The target is a CpXC domain-containing protein from Erysipelotrichaceae. Its site consists mainly of β-strands, with an exposed strand edge beside a hydrophobic patch bordered by charged residues.

Target sequence: MKSRLVPVRCPVCGYSTMLKKETYVVASFDGHLKEQLFSGEYFRFHCPRCHSDSTYAHPMLYYDAQKRFVVMLNEKEQETSFQPDILCVQVHTSEDFAEHLHILEDDLLPAQILAIKRPLQQRYPNAEIRYDCRENDVLWFVCQMEDAATMVGVKTAGLGLHSRNPGVL

Starting 71-residue minibinder: MTLKELIKLVKKYGKLLEEASDDYSGEFFTEVTFYFKNGKIIKIELSIDGGNEETDKLLDKFDEEVEKFLK

In silico complex, binder last:
């Protein structure tokens, strides 16, 4: 676990502060932090002056040694030198970061999720579509629209999807 | 009921519906749509693939629980 002080400024009222934020997180060490990262709550800043909420993201890395993956949140794509069996995913928003933590935690690949999102995007053309979780053989997605949100359960057996396995491809 | 509790209820019934449903060939198993007006949920619609008499009973129970939330 590594952290640093991050300057944060409220975009509504200009309140400024310094927050201690993690830059390197290991999955096995802090269950509360993991829950906050997976829900996206970690990236929410509540201004103590004007009570507005905003999203603040900073460069960080989440490492799961057991599942052999890394998710990097950064502003620009970076060269990496991880061991060949470690899956590295780079994302640029806090929403994509949380989503990819869910995907990899559930032993899925981003490409598998994108393949499911294509027919979902056709069905809900104005929606922002996010993978939520896997429960047994059902993958749950949230399709967010302006005046509606649809939760979609997709059965894995009907799509021929397989769990990610560390091993021979 | 909070939004998190409602999402949990949807997933609970999704599991029960999966166990009760007939074979189906579609990509989608179930869809639950929440409609909003002025930041409030005003309507909830649920659909499934592979419906039968048992799933109809489960959907009735789901509607009863949801009506408590909407009231």

The binder's first strand pairs with the target backbone from D147 to G153, while its first helix covers target W140 and M151. All residues numbered above 100 belong to the target. Both the structures and the effects on binding are computed, and neither has been tested experimentally.

K11R/Y24L is computed to give weaker binding than the starting design. In the helix, R11 keeps the lysine's salt bridge to target D132 but no longer lies against E135 or M151. In the loop, L24 gives up the tyrosine's contact with target K155. Either loss could be responsible, and the starting sequence remains the working design.

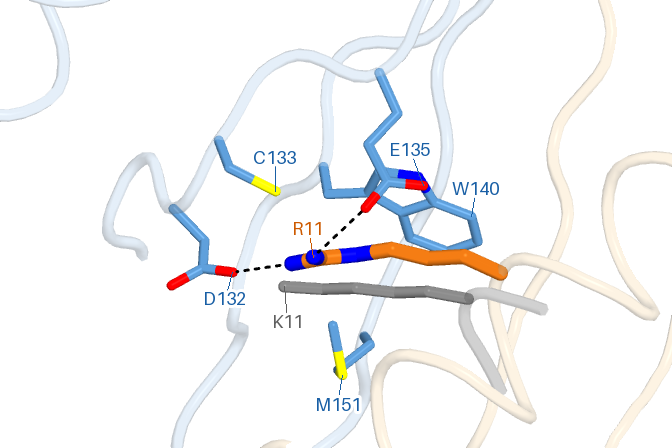
K11R beside target D132, C133, E135, W140 and M151, with the old side chain in gray, the new one in orange and target residues in blue. In every panel, a dashed line is a polar contact in that particular model; the text goes by what most predictions agree on, which may be fewer bonds.

With E31P, predicted binding stays about the same. In the first strand, E31 forms a salt bridge with target R123 and a hydrogen bond with Y124, whereas proline only grazes the surface. The backbone hydrogen bond from binder T30 to target G153 also disappears, but one forms between binder E27 and target K155, perhaps in compensation. The change is not kept.

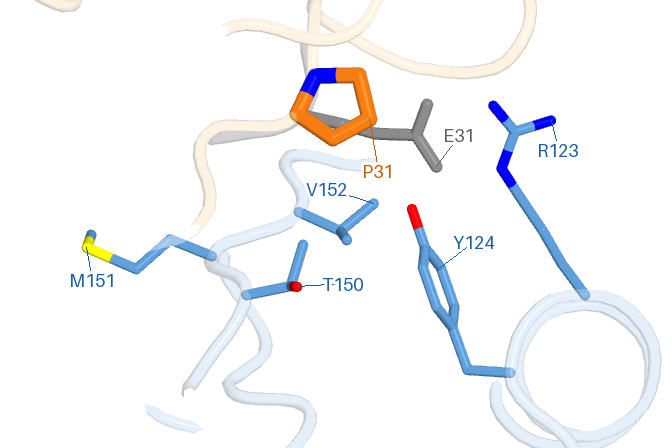
E31P with target R123, Y124, T150, M151 and V152.

Relative to the working design, E18Q/E31D weakens the predicted association. D31 preserves the bonds to target R123 and Y124 despite its shorter reach. In the helix, neutral Q18 still touches target K155 but cannot form the salt bridge. The two effects cannot be separated, and neither change is retained.

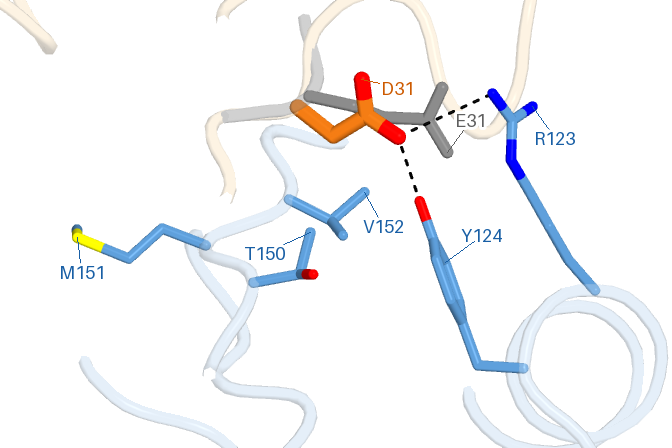
E31D with target R123, Y124, T150, M151 and V152.

The calculation for V32I/Y35F gives weaker binding. Beforehand, binder V32 makes a backbone hydrogen bond with target M151, and Y35 rests on A148. Although both strand changes are conservative, the variant cannot be placed reliably on the target, so its contacts offer no explanation. It is set aside.

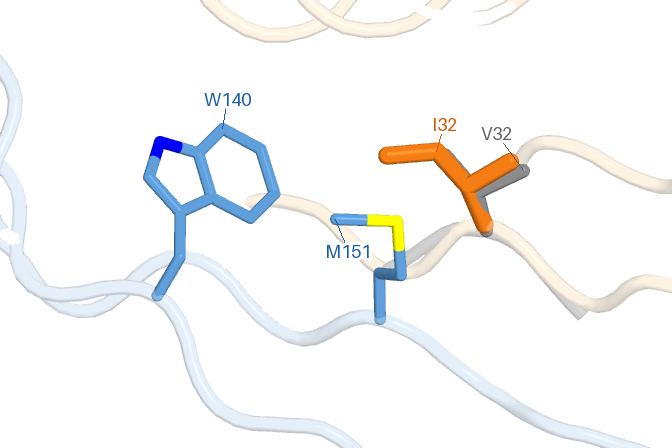
V32I with target W140 and M151.

When K15E/T30V is introduced, predicted binding goes up. Helix residue K15 scarcely reaches target N136, whereas E15 hydrogen-bonds to it, despite the like charge of nearby E135. Strand residue V30 retains the backbone bond to target G153 and the contact with W140, where a methyl group in place of a hydroxyl plausibly suits the aromatic ring. Either change may supply the gain, and both enter the working design.

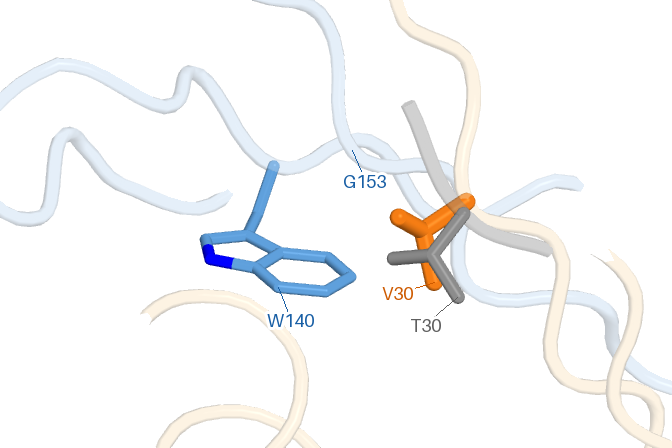
T30V with target W140 and G153.

Compared with this new working design, E31Q/V32L weakens the modeled association. Q31 lies against target T150 and V152 without bonding to R123 or Y124. L32 keeps its backbone bond, but binder I7 and V10 lose contact with the hydrophobic patch, suggesting that the larger leucine may disturb the seating of the helix. Both changes are dropped.

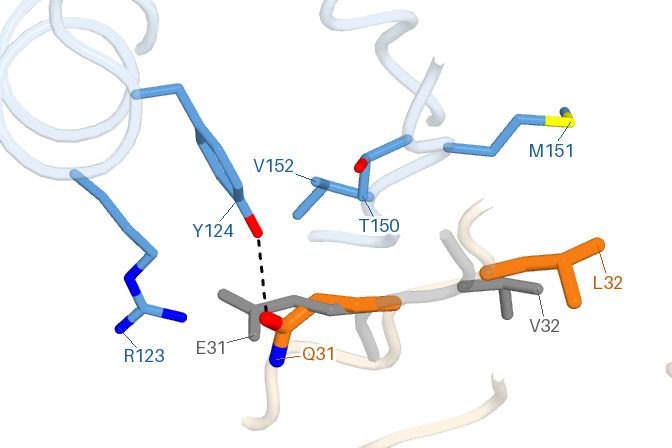
E31Q/V32L with target R123, Y124, T150, M151 and V152.

F28S is computed to give much weaker binding and is not adopted here. In the working design, this loop phenylalanine only brushes target G153 and V154, and serine is similarly peripheral. Direct contacts therefore explain little. Binder V10 does lose its packing against target W140 and M151, so the effect may be indirect.

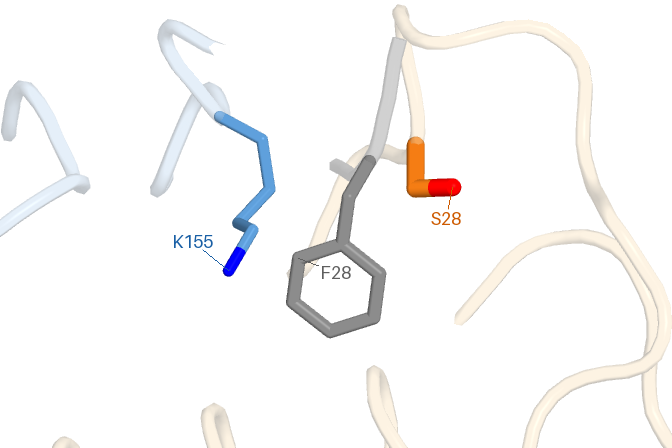
F28S with target K155.

With E31M/F34L, predicted binding falls sharply. M31 can lie against target R123 but forms neither of the glutamate's polar bonds. Further along the strand, L34 keeps the backbone bond to target A149 while losing the phenylalanine's contact with M151. Binder I7 also leaves M151, and K11 loses its salt bridge to target D132. The pair appears to loosen both strand and helix, and it is discarded.

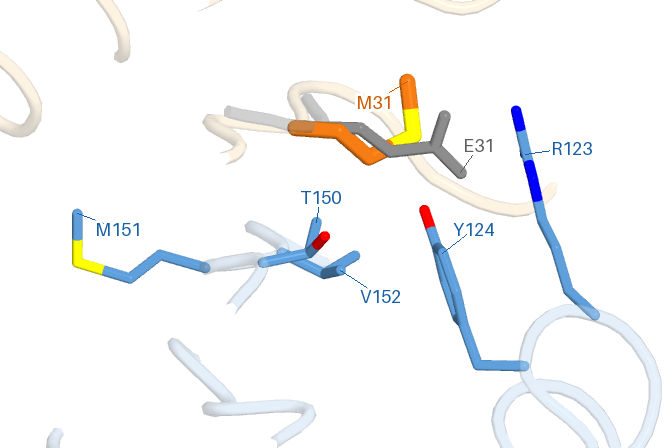
E31M with target R123, Y124, T150, M151 and V152.

Against the working design, E15L/E27V weakens the predicted association. The leucine side chain cannot hydrogen-bond to target N136 and only skims V138. In the loop, V27 gains a contact with target P119, while binder S21 loses its hydrogen bond to K155. The lost polar bonds may outweigh the new packing, and neither change is kept.

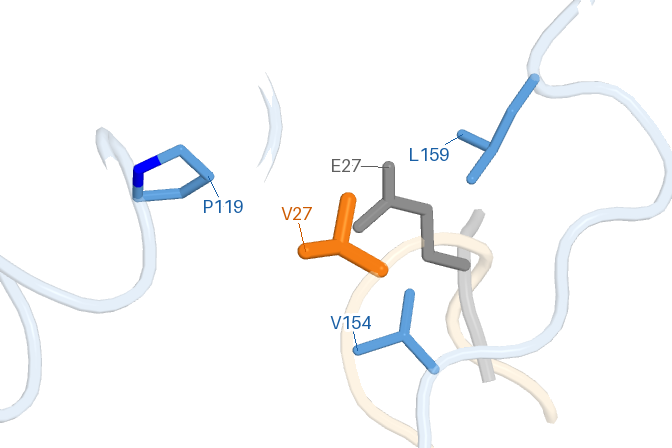
E27V with target P119, V154 and L159.

The computed result for V10Y/S21Y is much weaker binding. Y10 still contacts target W140 and M151, but its helix neighbors I7 and K11 lose M151, as though the bulky ring props the helix away. In the loop, Y21 gives up the serine's hydrogen bond to target K155 and finds no lasting replacement. The working design is unchanged.

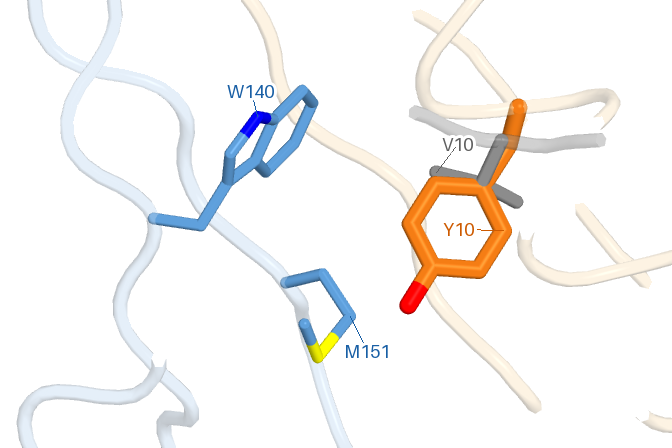
V10Y with target W140 and M151.

If S21N/E27K is made, predicted binding goes down. N21 loses the hydrogen bond to target K155, while K27 reaches P119, and binder K11 slips off target C133. The added loop contact apparently does not make up for the losses, and the pair is not retained.

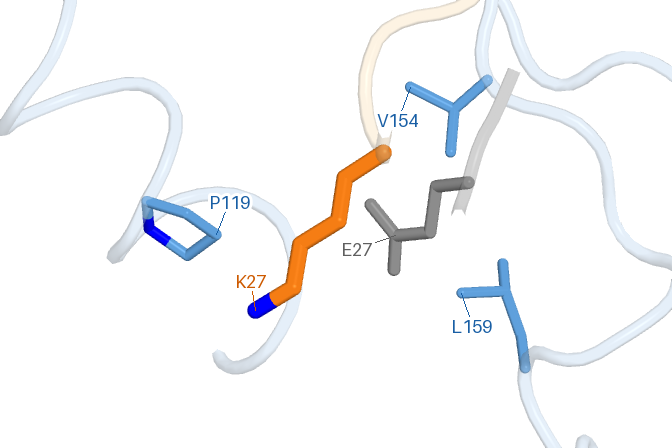
E27K with target P119, V154 and L159.

Relative to the working design, E27K/E31R greatly weakens the modeled association. K27, like the glutamate before it, hardly meets target V154. R31 loses the bond to target Y124 and puts a positive charge beside R123, turning attraction into likely repulsion. That is a plausible cause, although the two changes are not separated. Both are dropped.

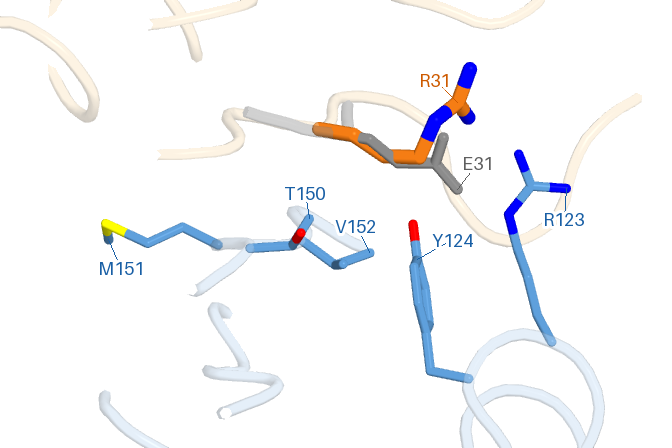
E31R with target R123, Y124, T150, M151 and V152.

D22Q/T33F is computed to give much weaker binding. Loop residue D22 is marginal to the interface, whereas strand residue T33 hydrogen-bonds to target T150. Phenylalanine removes the hydroxyl and adds bulk, but the variant has no dependable modeled position from which to judge the cause. It is not carried forward.

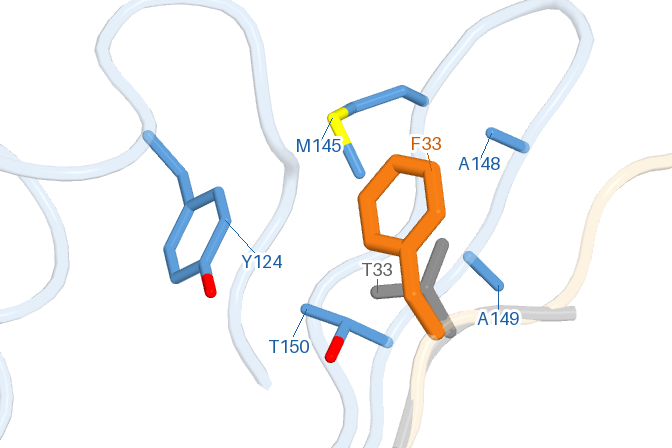
T33F with target Y124, M145, A148, A149 and T150.

With E18K/V30F, predicted binding declines. K18 replaces a like-charge pairing with a salt bridge to target D137, and F30 preserves the contacts with W140 and G153. These contacts do not account for the decline. The bulk of F30 or the loss of the hydrogen bond from binder S21 to target K155 may contribute. Neither change is kept.

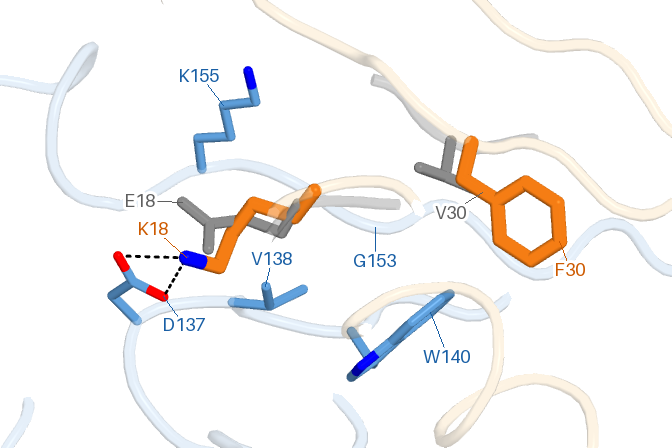
E18K/V30F with target D137, V138, W140, G153 and K155.

Compared with the working design, E18L/F28S strengthens the predicted association. L18 keeps the contact with target V138, now through a nonpolar side chain, and removes the negative charge near D137. Binder E19 gains a salt bridge to target K155, while S28 remains peripheral. Because F28S alone is strongly unfavorable in the same background, E18L appears to drive the gain, although it may depend on the serine. Both changes join the working design.

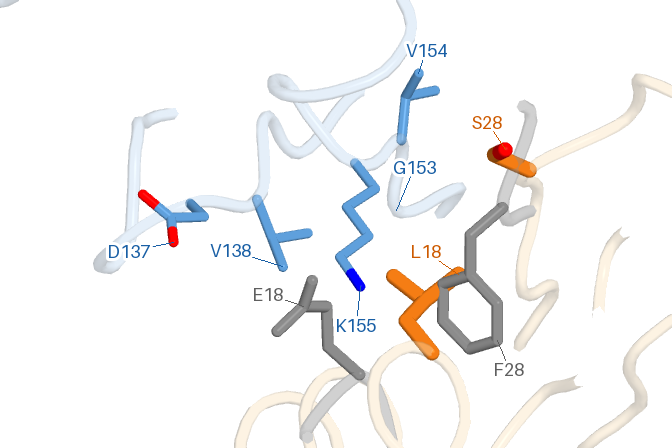
E18L/F28S with target D137, V138, G153, V154 and K155.

The calculation for L46I gives tighter binding, and the change is kept. This position lies in the binder's second strand, where neither side chain makes sustained contact with the target. The salt bridge from binder E19 to target K155 is lost, so the contacts do not explain the gain. A β-branched isoleucine may suit the strand or the binder's internal packing.

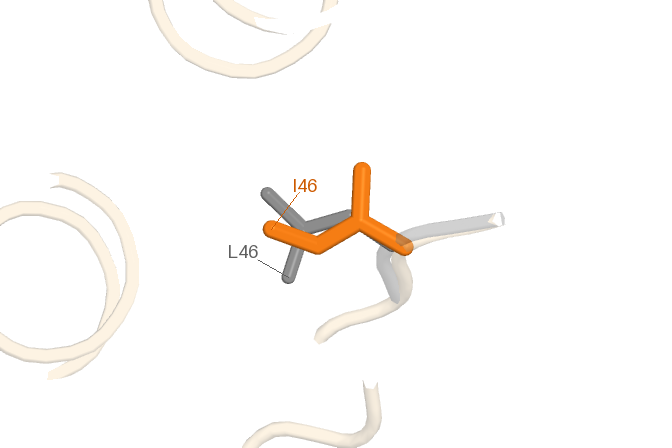
L46I, with no target residue close enough to be drawn.

The best design overall carries K15E/E18L/F28S/T30V/L46I. It is predicted to bind far better than the starting design, and its interface is modeled with confidence.

Final sequence: MTLKELIKLVKKYGELLLEASDDYSGESFVEVTFYFKNGKIIKIEISIDGGNEETDKLLDKFDEEVEKFLK

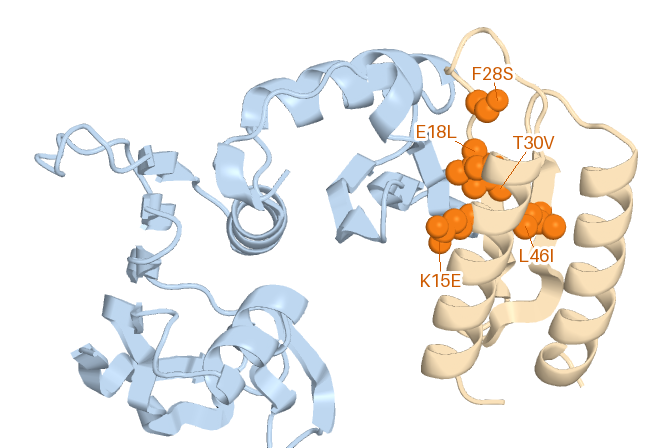
The final complex, with the target in pale blue, the binder in pale orange and the side chains that differ from the start as orange spheres.

Taken together, the predictions favor a binder that extends the target's sheet, with binder V30, V32, F34 and F36 making backbone hydrogen bonds to target G153, M151, A149 and D147. The favored strand has compact valines at 30 and 32, a threonine at 33 to bond with target T150, and a phenylalanine at 34 against M151. Glutamate at 31 complements target R123 and Y124, although the tolerance of proline suggests that these bonds are not indispensable.

On the helix, the predictions favor aliphatic I7 and V10 over target M151, and a lysine at 11 that lies across W140 and pairs with D132. They also favor a hydrogen-bonding side chain at 15 for target N136 and a nonpolar one at 18 for V138. Away from the interface, isoleucine is preferred to leucine at 46.

Designs fare worse in the models when they put aromatic bulk at binder positions 10, 30 or 33, enlarge residue 32, place a positive charge beside target R123, or draw the helix off M151. Most of these cautions come from paired changes, and the two outcomes with F28S show that a change needs to be judged together with its partners.